The target, a bacterial protein containing a barstar (barnase inhibitor) domain: MVHIDANLITDWQTFHSVFAETFGFPKFYGLNMNAWVDCLSYLDDPSAEMSTVHVQPGQTLALVIDNAQSFKHRCPEQFEALVECAAFVNWRVVVAGGAPLLALAFYV

The starting binder, a nanobody: DVQLVESGGGLVQPGGSLRLSCAASGFTFGTFISGWFRQAPGKEREFIGAISSTGSFTYYEVSEKGRFTISRDNSKNTLYLQMNSLRPEDTAVYYCAAARISGSESRTAYWGQGTLVTVSS

Predicted starting complex, target first:
């Protein structure tokens, strides 16, 4: 289980720094949502070295967004991107016959 | 009936362009994330990219950046792949796929039959 304190997110820069620090994204992280999806798509593959947070193959990471209501109000673009891009992380695995990688949890 | 049918494949010279289509039927296309894969002879199936249900976000595998564009037209239940600056190594069978990612629903993907693209002089 991983918690994101969304009160720390006020713009795109803080969105990317909070996630990169929390998940340990590599130095070459491109600070964009394509890079975000790419890094999180390897949660079940430590050898890819795309994060320091991992799950066992076939397991799902619970990603809890604390303070999501204020986050959505303050940063609607970042909130929408989070929801859509988490679906992309799962979509890649599901179309290949696997279990979802992320379970996004929040109140809004 | 859920069906995905690809079309638009064929023989093209290096440097050329092709536009592939994937026609969807038997479901409400606008509720699915959809995307493209390819499989070259003797290789594993390779992800190209995907597009959100509304078309507002696209994701491309890094190696395909800049040459390929994914789009969709939900009024026609159709997904597109525009391929430019084609190279012989782009020769493959191209597949479309769709899945709805929501709640506790089954996460079964739907796949098309594939359309062959050959890039050769």
């Amino acid at each position: 289980m991983v918690h994101i304190d969304a009160n720390l997110i006020t713009d795109w820069q803080t969105f990317h720094s909070v996630f990169a620090e929390t998940f340990g994204f590599p130095k070459f992280y491109g600070l964009n949502m394509n890079a975000w999806v790419d890094c999180l798509s390897y949660l079940d593959d430590p050898s890819a070295e795309m994060s320091t947070v991992h799950v066992q193959p076939g397991q799902t990471l619970a990603l809890v967004i604390d303070n999501a209501q204020s986050f959505k109000h303050r940063c609607p673009e970042q909130f929408e991107a989070l929801v859509e891009c988490a679906a992309f992380v799962n979509w890649r695995v599901v179309v290949a016959g696997g279990a979802p990688l992320l379970a996004l949890a929040f109140y809004v | 009936d859920v069906q995905l049918v690809e079309s638009g494949g064929g023989l093209v010279q290096p440097g050329g362009s092709l536009r592939l289509s994937c026609a969807a039927s038997g479901f409400t296309f606008g509720t699915f994330i959809s995307g493209w894969f390819r499989q070259a002879p003797g290789k594993e199936r390779e992800f190209i990219g995907a597009i959100s249900s509304t078309g507002s976000f696209t994701y491309y595998e890094v190696s395909e950046k800049g040459r390929f564009t994914i789009s969709r037209d939900n009024s026609k239940n159709t997904l597109y792949l525009q391929m430019n600056s084609l190279r012989p190594e782009d020769t493959a069978v191209y597949y479309c796929a769709a899945a709805r990612i929501s709640g506790s629903e089954s996460r079964t993907a739907y796949w098309g039959q594939g359309t062959l693209v050959t890039v050769s002089s």

The site lay mostly on the target's helices, where Phe88, Trp91 and Val95 formed a hydrophobic patch bordered by charged Asp38, Glu84 and Arg92. The nanobody covered it with its binding loops (CDR1 to CDR3) and part of its framework. Numbering runs sequentially along each chain, with no antibody scheme. All structures and binding changes here came from a model's predictions, and none was measured.

Step 1 swapped threonine 58 to aspartate in CDR2, where the threonine only grazed the target's Asn34. Computed binding stayed about level, so the starting design remained the baseline, the best so far. The aspartate was just as peripheral, and neighboring Tyr59 lost its hydrogen bond to target Arg92 at no evident cost.

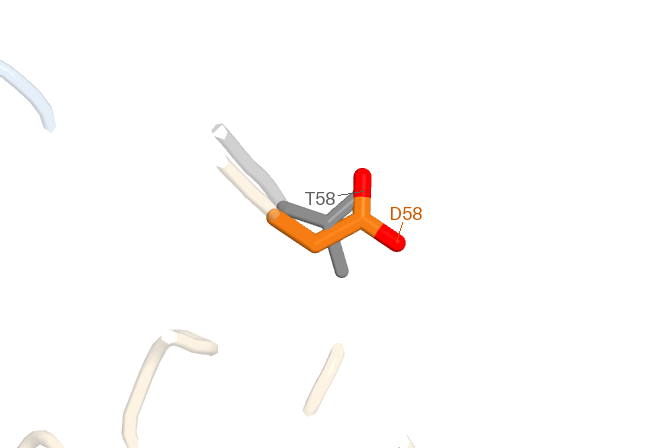
Threonine 58 to aspartate, with the old side chain gray and the new one orange; target residues, blue in other close-ups, are too distant to appear. In every panel, a dashed line is a polar contact in that particular model; a bond that most other predictions lack is treated as absent in the text.

Step 2 paired glycine 35 to serine in CDR1 with threonine 58 to alanine. The old residues brushed the target's Trp91 and Asn34, respectively. Computed binding fell sharply, and the model could not place the binder reliably. There may have been no room for a side chain at position 35, but no dependable contacts were available to check that.

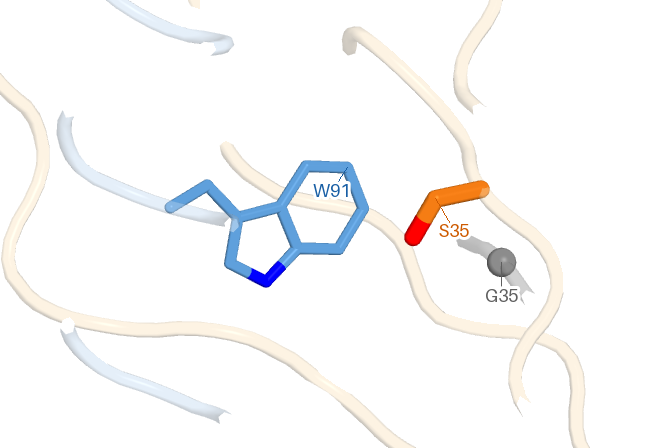
Glycine 35 to serine, beside the target's Trp91.

Step 3 changed isoleucine 33 to proline and serine 34 to alanine in CDR1. Ile33 had rested on the target's Ala87, Phe88 and Trp91, with a backbone hydrogen bond to Trp91, which Ser34 just reached. Computed binding went up a great deal, making this the baseline.

The nanobody shifted, setting Pro33 against target Glu84 and Phe88, while Ala34 stayed marginal. Binder Ser53 now hydrogen-bonded to Glu84 and binder Ala99 met Trp91, although Ile101 in CDR3 left the target's Trp91 and Val94. The gain probably came from this new seating, and neither swap can be credited alone.

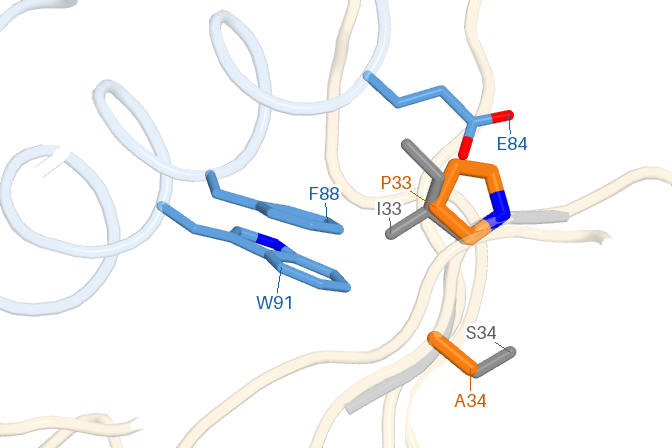
Isoleucine 33 to proline and serine 34 to alanine near target Glu84, Phe88 and Trp91, with the old binder overlaid on the new pose.

Step 4 combined alanine 34 to arginine with two CDR3 swaps, isoleucine 101 to tryptophan and glycine 103 to tyrosine. Ile101 lay against the target's Val83, Glu84 and Ala87, while Ala34 and Gly103 skimmed its Trp91 and Phe106. The combination was expected to hurt binding. Trp101 covered the same residues as the isoleucine, and the other newcomers hardly reached the target, so the added bulk apparently bought nothing.

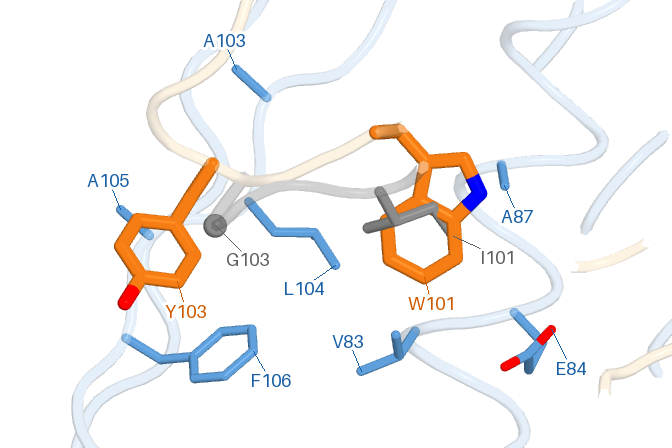
Isoleucine 101 to tryptophan and glycine 103 to tyrosine, overlaid on the new pose, with target Val83, Glu84, Ala87 and Ala103 through Phe106.

In step 5, the swaps were serine 53 to aspartate in CDR2 and serine 104 to proline in CDR3. Ser53 hydrogen-bonded to target Glu84 through both backbone and side chain, and Ser104 lightly touched target Leu104 and Ala105. Computed binding dropped steeply. The pose moved, and neither new residue held a stable contact. Repulsion between the aspartate and Glu84 is a plausible cause, though proline may also have distorted CDR3.

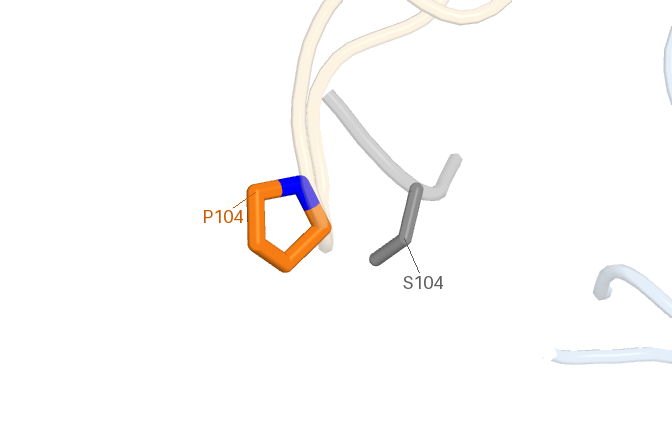
Serine 104 to proline, overlaid on the new pose, with no target residue near enough to draw.

Step 6 took threonine 54 to arginine, threonine 58 to isoleucine and alanine 99 to glycine. The CDR2 threonines had faint contact with the target's Glu80 and Asn34, whereas Ala99 in CDR3 sat against its Trp91. The result was a large fall in computed binding. Arg54 formed a salt bridge with Glu80 and Ile58 remained peripheral, but Gly99 scarcely reached Trp91. Losing that methyl group and loosening the loop may have outweighed the new charge pair.

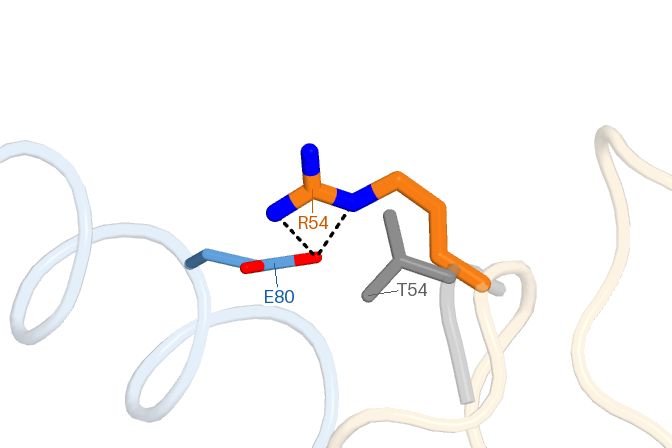
Threonine 54 to arginine, with the target's Glu80.

Step 7 was a single CDR2 swap, serine 56 to alanine, at a residue with no consistent target contact in the baseline. Computed binding rose, and the swap was kept. Alanine made no lasting contact either, and binder Tyr59 stopped leaning on target Arg92, so the contacts do not explain the gain.

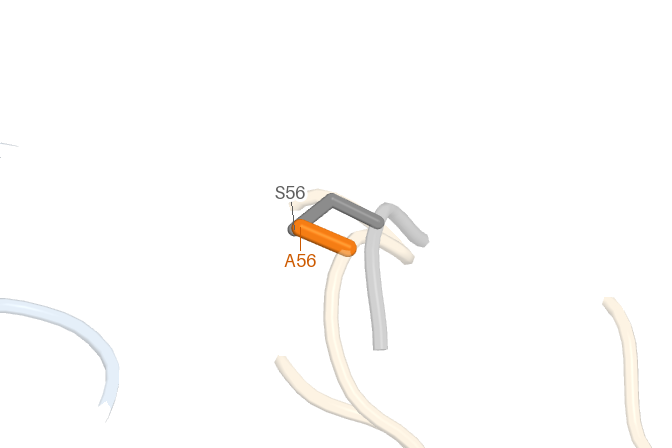
Serine 56 to alanine, with no target residue within drawing distance.

Step 8 changed proline 33 to isoleucine, serine 53 to arginine and, in CDR3, serine 106 to isoleucine. By then Pro33 only brushed the target's Glu84, Phe88 and Trp91. Ser53 still hydrogen-bonded to Glu84, and Ser106 lay against target Ala87, hydrogen-bonding to its backbone. Together the swaps were expected to help binding, and they became the baseline.

Ile33 packed against the residues that proline had brushed, Arg53 formed a salt bridge with Glu84, and Ile106 spread across target Ala87, Asn90 and Trp91. Fuller hydrophobic cover and a complementary charge could both have contributed.

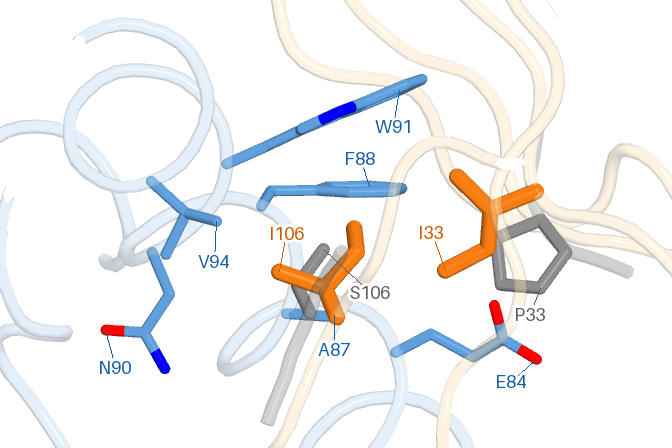
Serine 106 to isoleucine and proline 33 to isoleucine, among target Glu84, Ala87, Phe88, Asn90, Trp91 and Val94.

Step 9 swapped phenylalanine 57 to asparagine in CDR2. The ring had nestled among the target's Trp12, Glu80, Ala81 and Cys85. Computed binding went far down. Asn57 found no steady partner, and the binder's Ile33 and Arg53 lost their packing against target Glu84. A small polar amide probably could not replace a broad hydrophobic ring on this surface.

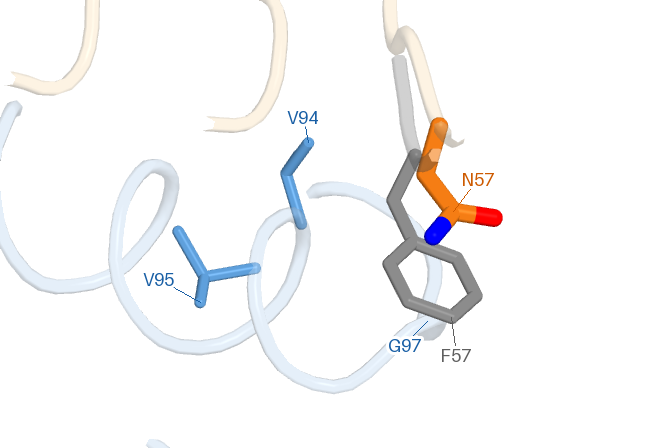
Phenylalanine 57 to asparagine, with the old binder overlaid on the new pose and target Val94, Val95 and Gly97 drawn.

Step 10 brought together isoleucine 51 to leucine, phenylalanine 57 to tryptophan and threonine 108 to serine. Ile51 in CDR2 grazed target Phe88, Phe57 occupied the patch by target Trp12, and Thr108 in CDR3 hydrogen-bonded to target Trp91. Computed binding declined.

Leu51 changed little, and Trp57 reached the target's Met33 and Glu77 but left Cys85. Both Ser108 and the binder's framework Phe47 lost hold of Trp91. That weaker grip could explain the result as readily as the larger ring.

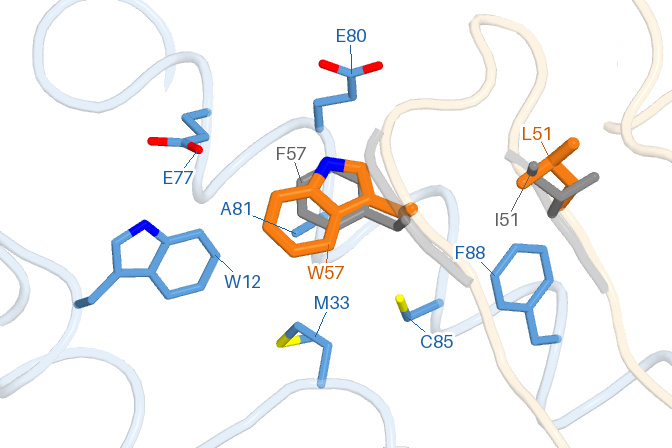
Phenylalanine 57 to tryptophan and isoleucine 51 to leucine, with target residues including Trp12, Met33, Glu77, Cys85 and Phe88.

In step 11, alanine 34 to tryptophan accompanied serine 52 to methionine. Ala34 was at the fringe of target Trp91, and Ser52 in CDR2 rested on target Glu84. This pair was expected to hurt binding. Trp34 added no real contact, while Met52 stretched over the target's Glu80, Ala81, Glu84 and Phe88. Binder Phe57 traded target Trp12, Glu80 and Ala81 for Asn34 and Phe88, suggesting that methionine had crowded it out.

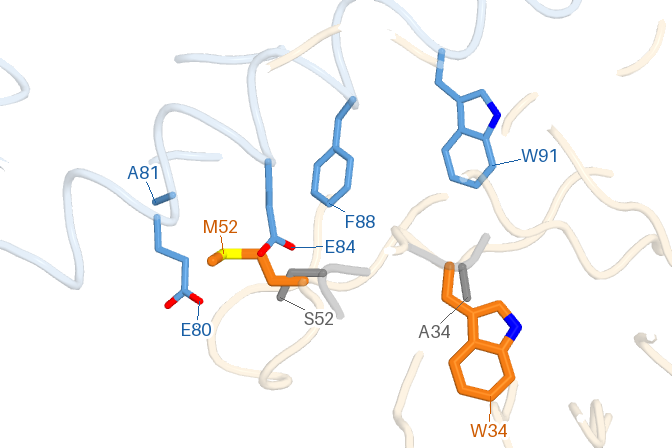
Serine 52 to methionine and alanine 34 to tryptophan, by target Glu80, Ala81, Glu84, Phe88 and Trp91.

Step 12 changed alanine 97 to isoleucine and glycine 103 to phenylalanine in CDR3. Ala97 abutted target Trp91, and Gly103 just reached target Val83. Computed binding fell heavily. Ile97 still met Trp91 and Phe103 found target Phe106, but binder Ile106 lost target Ala87 and Asn90, and binder Ser104 lost its hydrogen bond to target Leu104. The larger side chains may have pried the loop away.

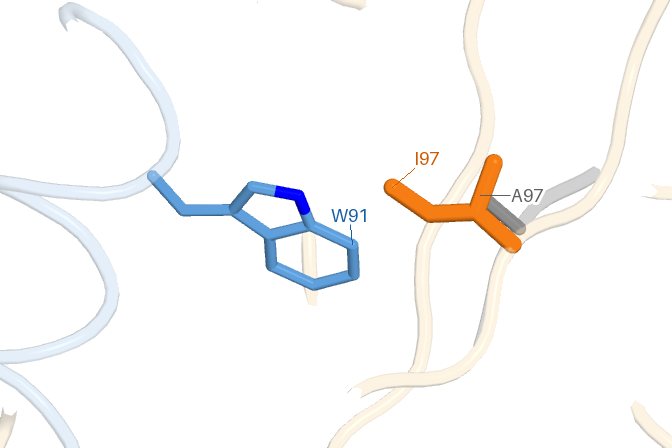
Alanine 97 to isoleucine, next to the target's Trp91.

Step 13 altered CDR2 with serine 52 to isoleucine, phenylalanine 57 to asparagine and tyrosine 59 to alanine. Ser52 touched target Glu84, and Phe57 the Trp12 patch. Tyr59 lay across the target's Asn34, Val37, Asp38 and Phe88, hydrogen-bonding to Asp38. The set was expected to hurt binding badly, and no trustworthy pose emerged. Asn57 had already been costly alone, so the other swaps' share is unclear.

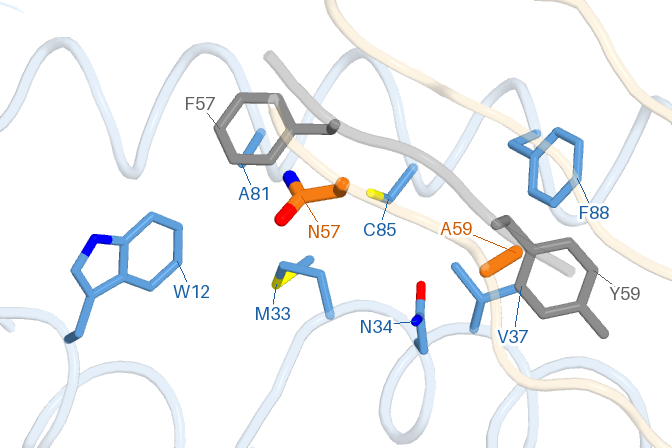
Phenylalanine 57 to asparagine and tyrosine 59 to alanine, with target residues including Trp12, Asn34, Val37, Cys85 and Phe88.

Step 14 swapped tyrosine 59 to leucine and serine 104 to glutamine. Tyr59 held the contacts just described, while Ser104 hydrogen-bonded to target Asn90 and the backbone of target Leu104. Down went computed binding, by a wide margin. Leu59 kept the target's hydrophobic Val37 and Phe88 but lost Asn34 and Asp38, and Gln104 kept Leu104 but lost Asn90. The missing polar contacts were a likely cause, since leucine has no hydroxyl to offer Asp38.

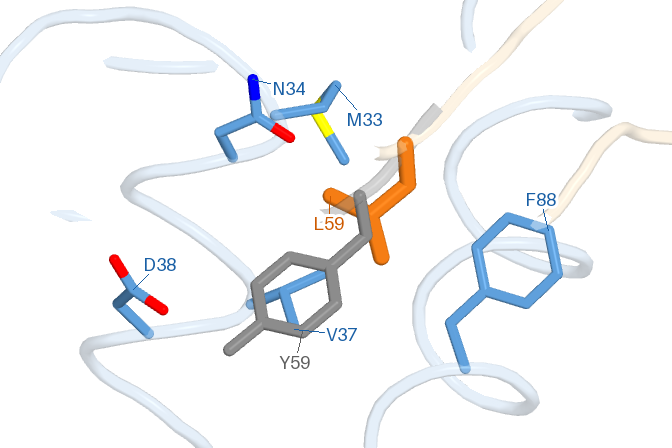
Tyrosine 59 to leucine, facing target Met33, Asn34, Val37, Asp38 and Phe88.

Step 15 took isoleucine 33 to lysine and isoleucine 106 to valine. Both isoleucines touched target Trp91, with Ile33 also on its Glu84 and Phe88, and Ile106 on its Ala87 and Asn90. Computed binding was much lower. Lys33 gained a salt bridge to Glu84 but left Trp91, as did binder Phe47, and the shorter Val106 retained only Trp91. The added charge apparently could not repay the lost packing.

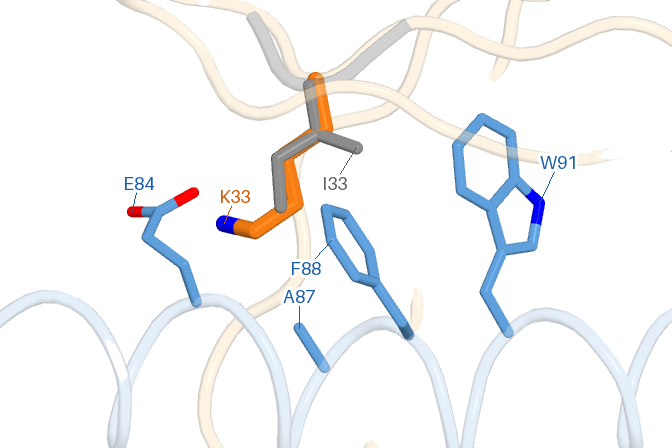
Isoleucine 33 to lysine, with target Glu84, Ala87, Phe88 and Trp91.

Step 16 changed only alanine 99 to glutamine, replacing a methyl group that sat against target Trp91. Computed binding plunged. Gln99 both packed against Trp91 and hydrogen-bonded to it, but binder Thr108 lost its own bond there. The binder's Ser104 also lost its bond to target Asn90, and its Ile33 came off target Glu84. Glutamine was probably too large to fit without disturbing its neighbors.

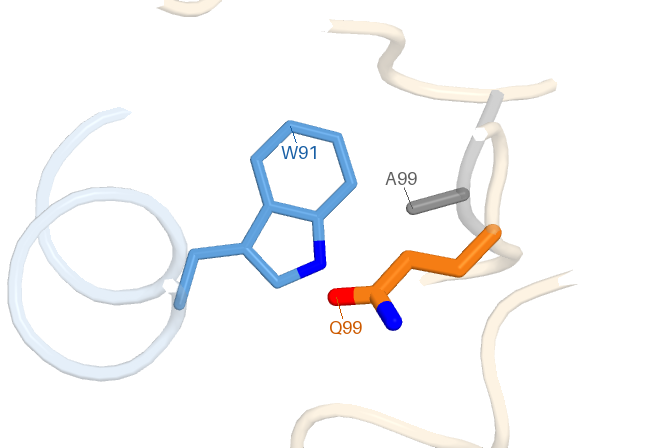
Alanine 99 to glutamine, beside the target's Trp91.

The best design overall came from step 8, with computed binding far above the start. It carried serine 34 to alanine, serine 53 to arginine, serine 56 to alanine and serine 106 to isoleucine, while position 33 had returned to isoleucine.

Its sequence: DVQLVESGGGLVQPGGSLRLSCAASGFTFGTFIAGWFRQAPGKEREFIGAISRTGAFTYYEVSEKGRFTISRDNSKNTLYLQMNSLRPEDTAVYYCAAARISGSEIRTAYWGQGTLVTVSS

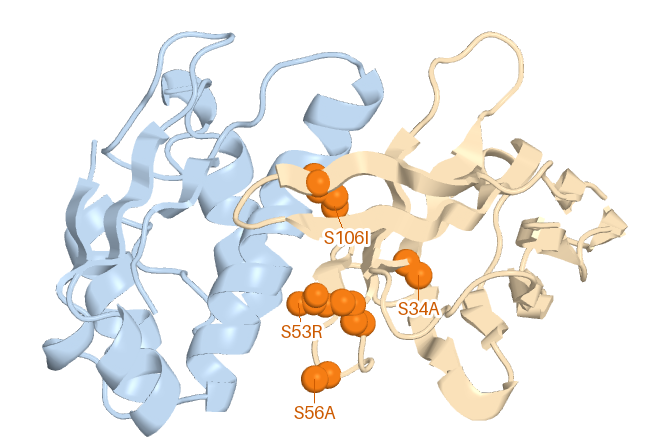
The final complex, with the target pale blue, the binder pale orange and side chains that differ from the start as orange spheres.

The predictions favor a binder that closely surrounds the target's Phe88 and Trp91. Here that meant hydrophobic Ile33 and Ile106, small alanines at 50, 97 and 99, and a hydrogen bond from Thr108. Framework Phe37, Phe47 and Trp111 extended the cover toward target Arg92 and Val95. In CDR2, the predictions favor phenylalanine at 57 for the patch by target Trp12, and tyrosine at 59 to reach target Asp38. Around the rim, the best design paired its Arg53 with target Glu84, its Glu61 with target Arg92, and its Ser104 with target Asn90 and Leu104.

The clearest things to avoid, each tested alone, are a small polar residue like asparagine at binder position 57 and a long one like glutamine at 99. Combined swaps also argue, less directly, against an acid at 53, lysine at 33, glycine at 99, losing the tyrosine at 59, and extra bulk at 34, 35, 52 or 97. In these predictions, a new salt bridge or hydrogen bond was a poor trade when existing contacts with the target's Trp91 were lost.